Interviewer: The surface this nanobody covers is mostly helical, with a bit of adjoining loop and many charged side chains. It belongs to a DUF721 domain-containing protein from the Bacteroidota/Chlorobiota group.

The target sequence is: MNNNAQSLKQILSQYLKERGLENIVKEVSVPEVWEQMIGDRAAKVTKIIRFDNRQLIVEVSSPVWRTELRLRSEDIRAKINKALEGEVVREIIIR

The starting nanobody is: EVQLVESGGGVVQPGGSLRLSCVASRIISRLKSMAWYRQTPGNQRDWLATIFSDGDANYADSVKGRFTVSRDNAKNTVYLQMNSLRPEDTALYYCRDLVRSYWGQGTLVTVSS

Structure prediction before any mutation:
Amino acid sequence: MNNNAQSLKQILSQYLKERGLENIVKEVSVPEVWEQMIGDRAAKVTKIIRFDNRQLIVEVSSPVWRTELRLRSEDIRAKINKALEGEVVREIIIR
Amino acid sequence: EVQLVESGGGVVQPGGSLRLSCVASRIISRLKSMAWYRQTPGNQRDWLATIFSDGDANYADSVKGRFTVSRDNAKNTVYLQMNSLRPEDTALYYCRDLVRSYWGQGTLVTVSS
């Protein structure tokens, strides 16, 4: 009888579901946390185009803020990942 | 499950101070990254401050210099010290676990003469 194998499979399935839900919560939080890291003023001149495949694509309408955010992009990425306690964002692309 | 309970709200005069607390019950491990928000009727919740698990903090421009967030990991508690309060600070104040996305029920702060 494979009771032990079925129990492990059930436990792993539940574990993966819970981690999947946690990852989904983290991923849908990325846009809001991005705004928390860049500040209110920068947020007014930025538009999140998409966050998909751990890549955050942002359009910045102010040339001064675009330059500033490009310079800070690795710091901002690190802060987002620190706040969400995981490697949630791999790359930020500022257009 | 983690439950978040805010306290310390009340009525205070303009220019006054309040300290809000957020206690995370049923946590066996350390607090995660935590944040404070506030909400007025008819409006969405406004972010105020985030405190990272290592104690670093980040603030919205509207409260920078007046509000300070801190944590006491031994008590599973996050604090929001609010100074130089204004009538515009009247709101329901919430704490949030950013990693798990749990919210408290809020504590009311009223700033009036």

How should we read the comparisons?

Designer: All structures and effects on binding here are computed predictions, not laboratory measurements. Each round mutates the binder and compares it with the parent sequence, the best design so far. Residues are numbered sequentially along each chain, without an antibody scheme.

Interviewer: What does Arg100 to Lys do in CDR3?

Designer: It is predicted to destabilize the complex. Arginine only grazes target Val25, and lysine grazes both that residue and Glu22. Such faint contacts don't explain the loss.

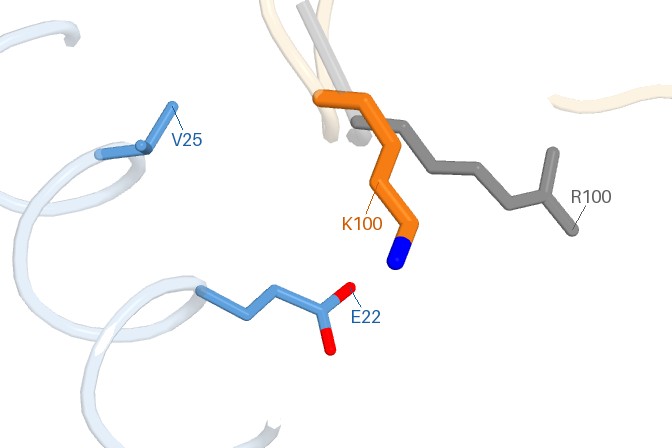
Arg100 to Lys, with the old side chain gray, the new one orange, and target Glu22 and Val25 blue. Throughout, dashed lines are the polar contacts of just the one model drawn; only those that persist from model to model count as bonds in the text.

Interviewer: And Asn58 to Met, in CDR2?

Designer: Predicted stability is about the same, so the parent sequence stays. A hydrogen bond to the backbone of target Gln36 gives way to packing against target Met37, while binder Ser53 gains a hydrogen bond to target Glu85. These changes may roughly cancel.

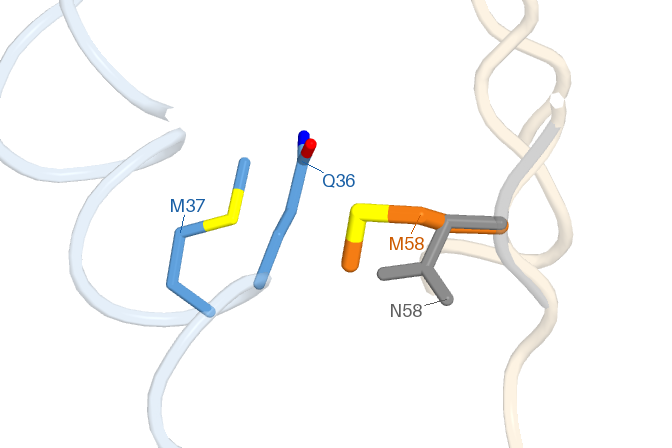
Asn58 to Met near target Gln36 and Met37, with the old binder laid onto the new pose.

Interviewer: What about Leu98 to Asp together with Ser101 to Asp?

Designer: The pair is predicted to destabilize the complex severely. In the parent's CDR3, Leu98 brushes target Gln36, Ala83 and Leu84, and Ser101 brushes target Val25. The variant cannot be placed reliably. Two added negative charges may be unwelcome on a surface with its own acidic residues, but neither mutation can be blamed individually.

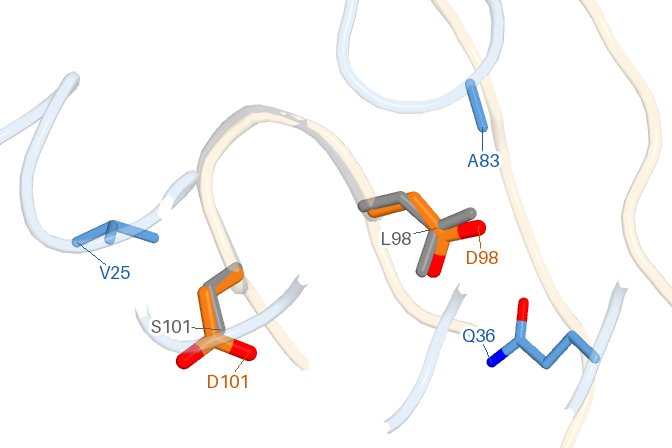
Leu98 to Asp and Ser101 to Asp, overlaid on the parent pose near target Val25, Gln36 and Ala83.

Interviewer: How does Ser33 to Phe fare in CDR1?

Designer: A large destabilization is predicted. Serine nestles against target Ala83 and hydrogen-bonds to its backbone, while its own backbone bonds to target Glu85. With phenylalanine, no dependable arrangement emerges. The ring lacks a hydroxyl and is probably too bulky for so close an approach.

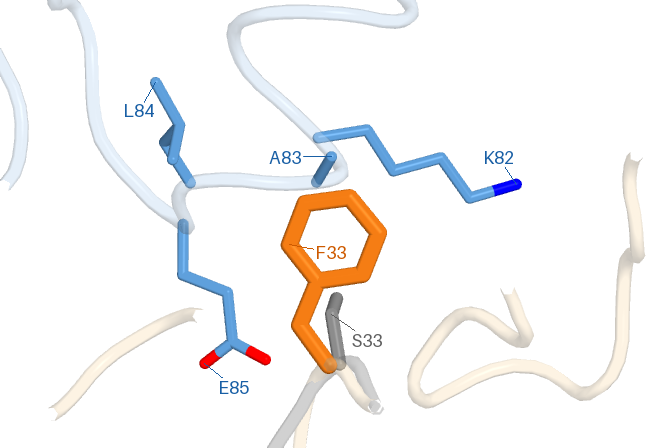
Ser33 to Phe, overlaid on the parent pose near target Lys82, Ala83, Leu84 and Glu85.

Interviewer: What happens with Asn58 to Ala?

Designer: The modelled complex is destabilized. Alanine gives up the hydrogen bond to the backbone of target Gln36 and hardly reaches that residue. Unlike methionine, it offers little packing in exchange, which may explain the difference.

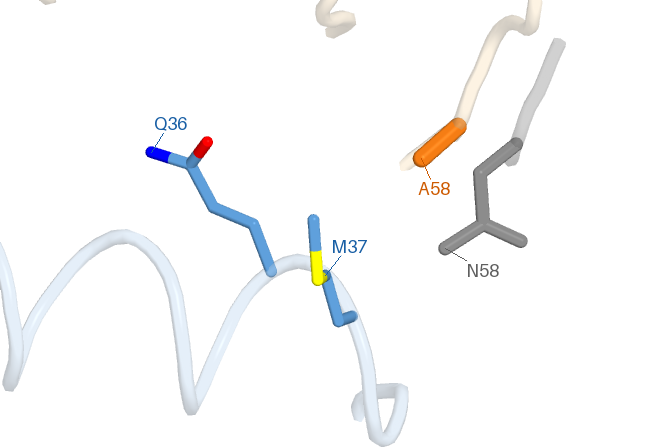
Asn58 to Ala beside target Gln36 and Met37.

Interviewer: And Val99 to Lys, in CDR3?

Designer: That is predicted to destabilize the complex sharply. Valine rests against target Leu84 and Glu85, whereas the lysine variant has no trustworthy placement. A nearby glutamate might seem to invite lysine, but a long, charged chain may fit poorly beside the leucine.

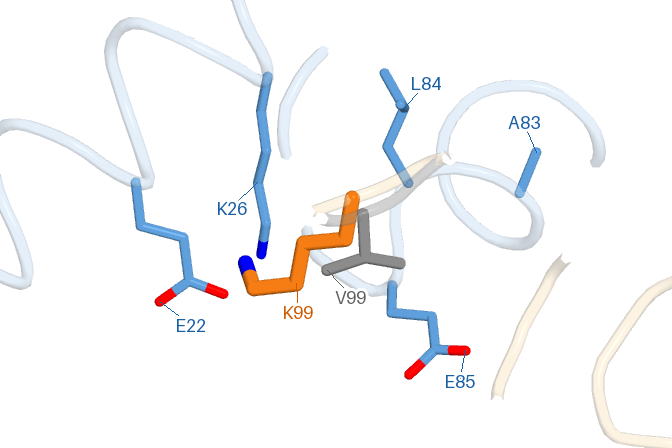
Val99 to Lys, overlaid on the parent pose near target Glu22, Lys26, Leu84 and Glu85.

Interviewer: What comes of Thr50 to Ser, in CDR2?

Designer: It leaves predicted stability essentially unchanged, and threonine stays. Both hydroxyls hydrogen-bond to target Gln36, so the methyl group seems dispensable. The binder shifts, losing the salt bridge from its Asp56 to target Lys82 but gaining a backbone hydrogen bond from its Leu98 to target Ser29, among other exchanges.

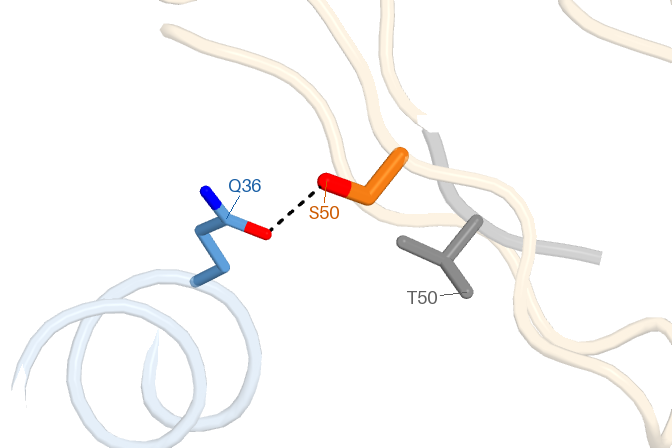
Thr50 to Ser beside target Gln36.

Interviewer: Suppose Ser33 to Tyr comes with Val99 to Tyr?

Designer: The prediction is a strongly destabilized complex. The compact originals sit against target Ala83, Leu84 and Glu85, and the variant finds no reliable fit. Crowding is plausible, though this round cannot separate the two rings.

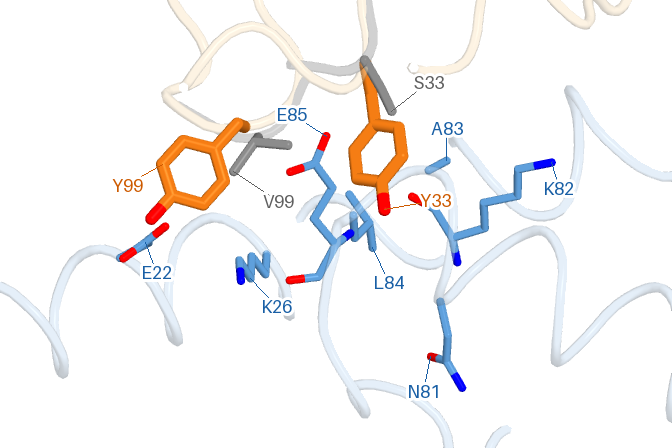
Ser33 to Tyr and Val99 to Tyr, overlaid on the parent pose near target Ala83, Leu84 and Glu85.

Interviewer: And Ser33 to Tyr alone?

Designer: It too is predicted to destabilize the complex greatly, so it needs no help from position 99. Serine's close fit at target Ala83 gives way to an uncertain placement. Since tyrosine has a hydroxyl and still behaves like phenylalanine, size is the likely problem.

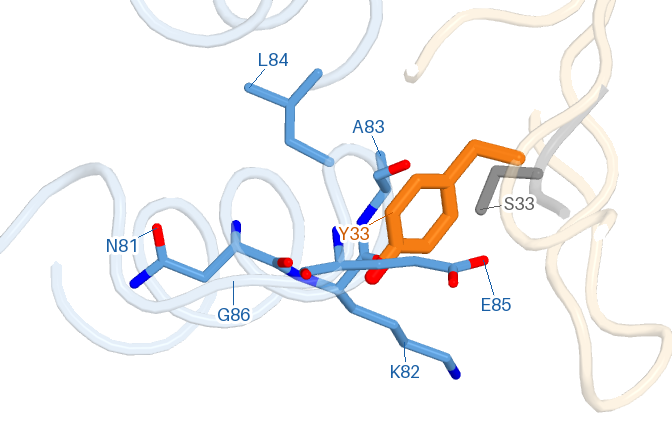
Ser33 to Tyr, overlaid on the parent pose along target Asn81 through Gly86.

Interviewer: What does Phe52 to Leu do in CDR2?

Designer: It is predicted to stabilize the complex, and it enters the parent sequence. Phenylalanine lies against target Met37, Lys82 and Ala83, while leucine keeps only the latter two as the binder shifts. A smaller hydrophobic side chain may let the surfaces settle together, though the contacts alone don't explain the gain.

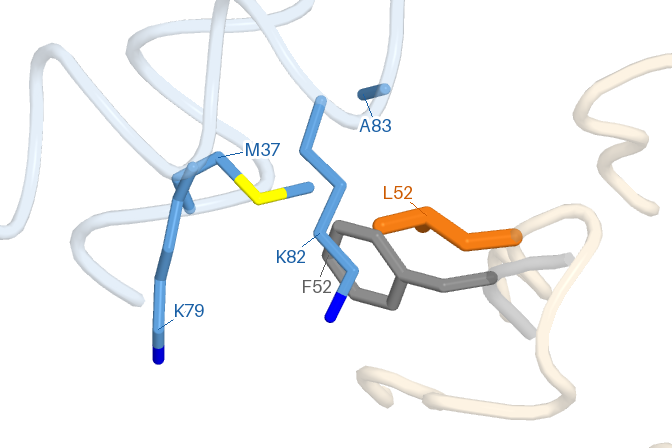
Phe52 to Leu among target Met37, Lys79, Lys82 and Ala83.

Interviewer: In the same loop, how about Asp54 to Glu?

Designer: Destabilization is predicted. Both acids form a salt bridge with target Lys82, and glutamate also packs against it, so the contacts offer no clear cause. Perhaps the longer, more flexible chain costs more to hold in place.

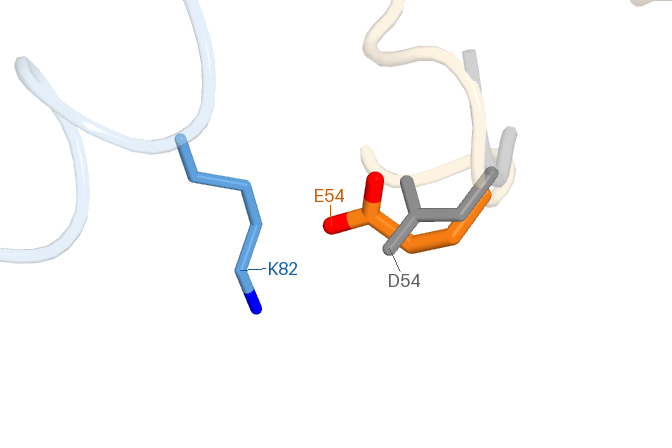
Asp54 to Glu beside target Lys82.

Interviewer: And Asp54 to Arg?

Designer: This is predicted to destabilize the complex heavily, leaving no credible binding arrangement. Aspartate pairs with target Lys82, and arginine would put one positive charge beside another. Repulsion is the natural inference.

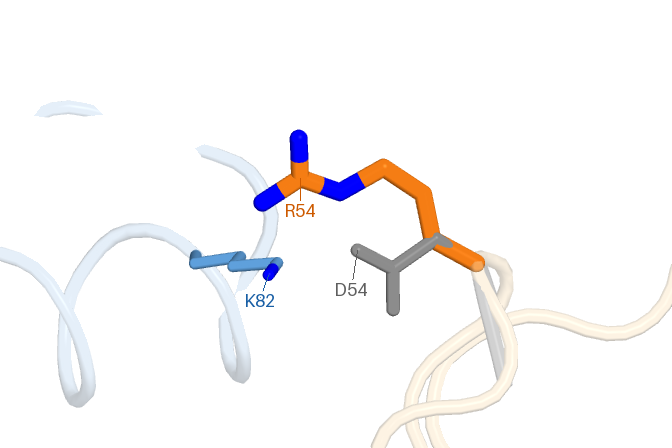
Asp54 to Arg, overlaid on the parent pose near target Lys82.

Interviewer: Next door, what about Ser53 to Arg?

Designer: The computed complex is stabilized, so Arg53 joins Leu52 in the parent sequence. Serine scarcely reaches target Glu85, but arginine forms a salt bridge with it, and the backbone of binder Ser33 regains its hydrogen bond to that glutamate. Here length and positive charge appear to find a matching partner.

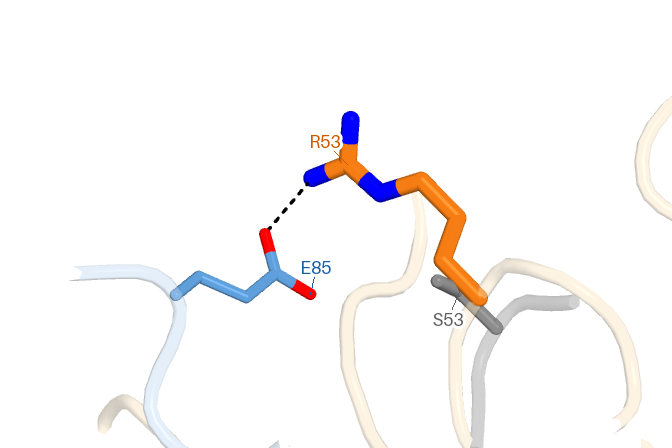
Ser53 to Arg beside target Glu85.

Interviewer: What follows from Ser33 to Ala?

Designer: It is predicted to destabilize the complex. Alanine still rests on target Ala83, but the hydrogen bonds to target Ala83 and Glu85 disappear, as does binder Val99's packing against Glu85. The penalty is milder than with the rings, suggesting that small size matters most and the hydroxyl adds something.

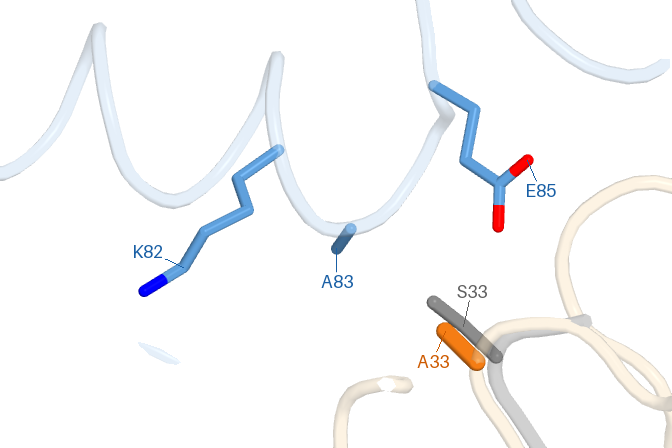
Ser33 to Ala near target Lys82, Ala83 and Glu85.

Interviewer: How does Arg100 to Lys behave in the current parent sequence?

Designer: Again the prediction is destabilization. Arg100 now has a salt bridge to target Glu22, while lysine holds no consistent contact. Arginine's longer reach and broader charged group may suit this spot.

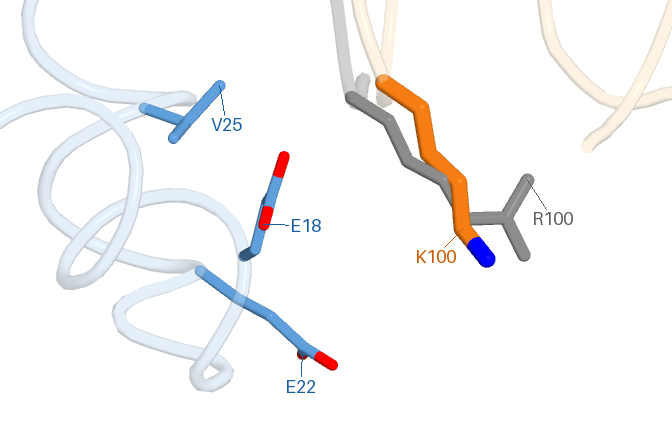
Arg100 to Lys near target Glu18, Glu22 and Val25.

Interviewer: What about Arg53 to Lys with Val99 to Lys?

Designer: Together they are predicted to destabilize the complex severely. Position 53 trades its salt bridge with target Glu85 for packing against target Lys82. Val99 touches target Glu22, Lys26, Leu84 and Glu85, but Lys99 keeps only Glu85. The binder shifts, and its Ser33 loses both hydrogen bonds. Lys99 alone is damaging in an earlier parent, but its share here is uncertain.

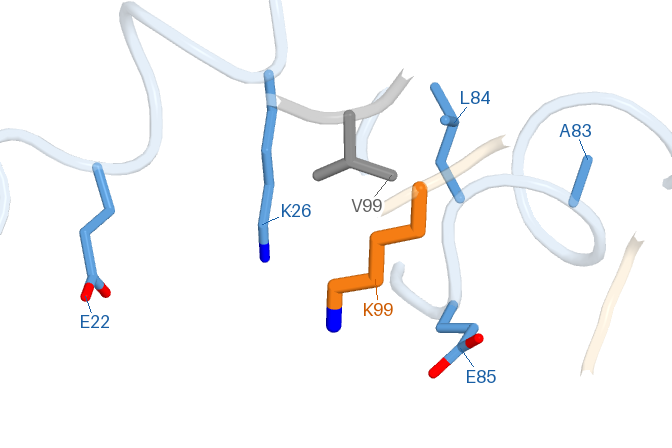
Val99 to Lys near target Glu22, Lys26, Leu84 and Glu85.

Interviewer: And Arg53 to Ser with Asn58 to Gln?

Designer: That combination destabilizes the modelled complex. Serine forfeits the salt bridge to target Glu85, although binder Arg30 picks one up. Asn58 now lies against target Met37, as does glutamine. Undoing the earlier gain at position 53 could account for the result, but glutamine's effect isn't isolated.

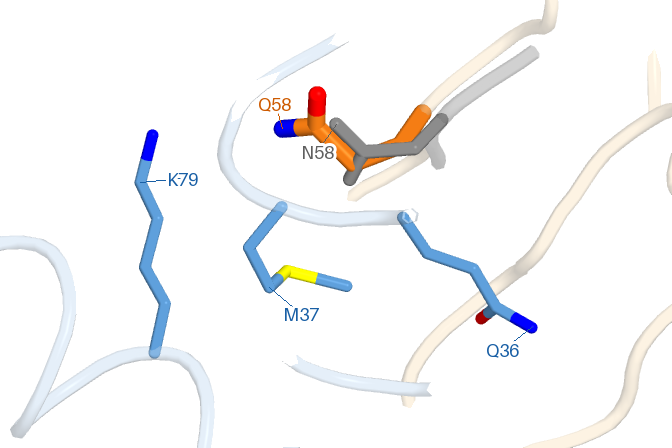
Asn58 to Gln near target Gln36, Met37 and Lys79.

Interviewer: What do Asn58 to Met and Val99 to Ala do together?

Designer: They are predicted to stabilize the complex, and both are carried forward. Met58 keeps the contact with target Met37, now pairing two nonpolar side chains. Ala99 retains target Leu84 and Glu85 while releasing Glu22 and Lys26. Binder Leu52 gains packing against target Lys79, and binder Arg53 leans on target Lys82 and hydrogen-bonds to its backbone, although binder Ser33 loses both hydrogen bonds. CDR2 may be seating more closely. Met58 alone is neutral in a different parent, so the credit belongs to the pair.

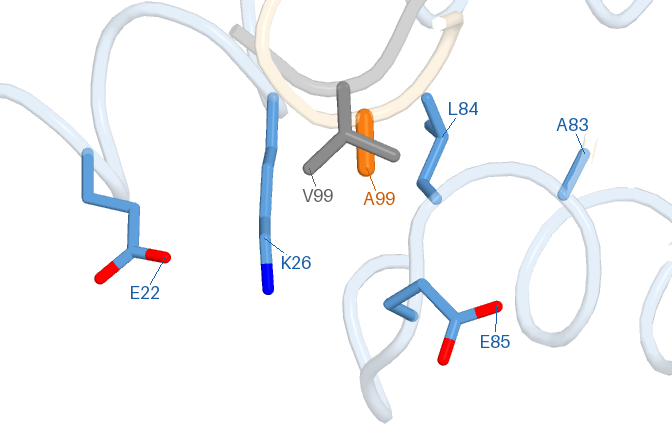
Val99 to Ala near target Glu22, Lys26, Leu84 and Glu85.

Interviewer: How about Leu52 to Phe with Ala99 to Tyr?

Designer: A large destabilization is predicted. Phe52 lacks leucine's contact with target Lys79, and binder Arg53 loses its hold on target Lys82. Tyr99 keeps alanine's contacts, adds packing against target Glu22 and Lys26, and hydrogen-bonds to Glu22, so extra contacts are no guarantee. The added bulk may disturb the fit, with neither ring singled out.

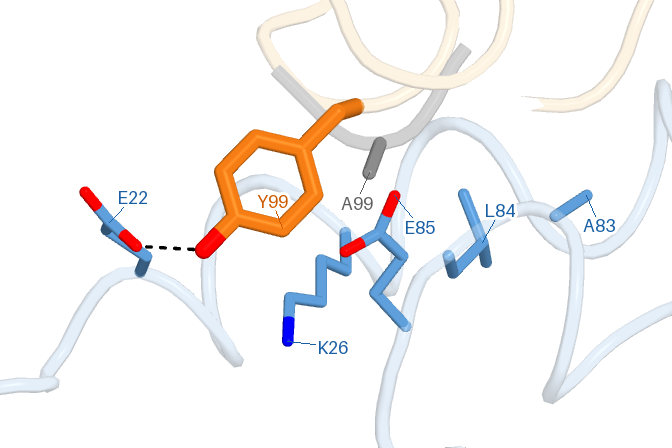
Ala99 to Tyr near target Glu22, Lys26, Leu84 and Glu85.

Interviewer: Which design comes out best overall?

Designer: The one carrying Phe52 to Leu, Ser53 to Arg, Asn58 to Met and Val99 to Ala. Its interface is modelled with confidence, and its complex is predicted to be far more stable than the starting one.

Its sequence is: EVQLVESGGGVVQPGGSLRLSCVASRIISRLKSMAWYRQTPGNQRDWLATILRDGDAMYADSVKGRFTVSRDNAKNTVYLQMNSLRPEDTALYYCRDLARSYWGQGTLVTVSS

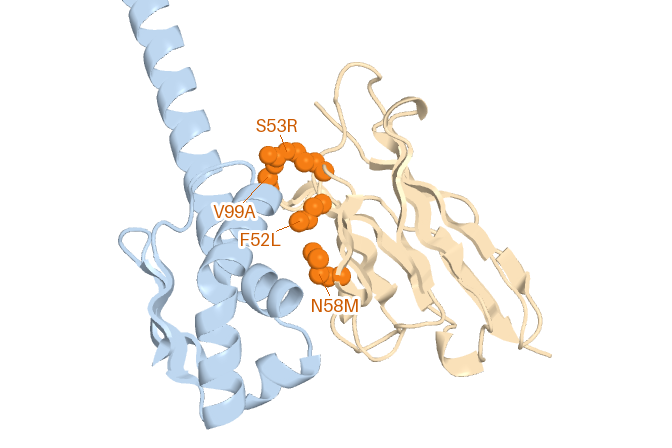
The whole final complex, with the target pale blue, the binder pale orange and side chains that differ from the start as orange spheres.

Interviewer: So what does this target want from a binder?

Designer: The predictions favor matched charges and compact packing along the target stretch from Lys79 to Glu85. That means binder Arg53 facing target Glu85, and binder Asp54 and Asp56 facing target Lys82 and Lys79, respectively. Around them, the binder does best with leucine at 52, serine at 33 and a small nonpolar residue at 99.

On the helix bearing target Glu32, Gln36 and Met37, the favored binder offers a hydroxyl at 50 and methionine at 58, the latter in combination with Ala99. Binder Tyr37, Trp47 and Arg96 also hold this helix, though no round varies them.

The predictions disfavor aromatic rings at binder position 33, lysine at 99 or 100, glutamate or especially arginine at 54, and alanine at 58. Tyrosine at 99 and aspartates at 98 and 101 also look risky, though they appear only in paired mutations.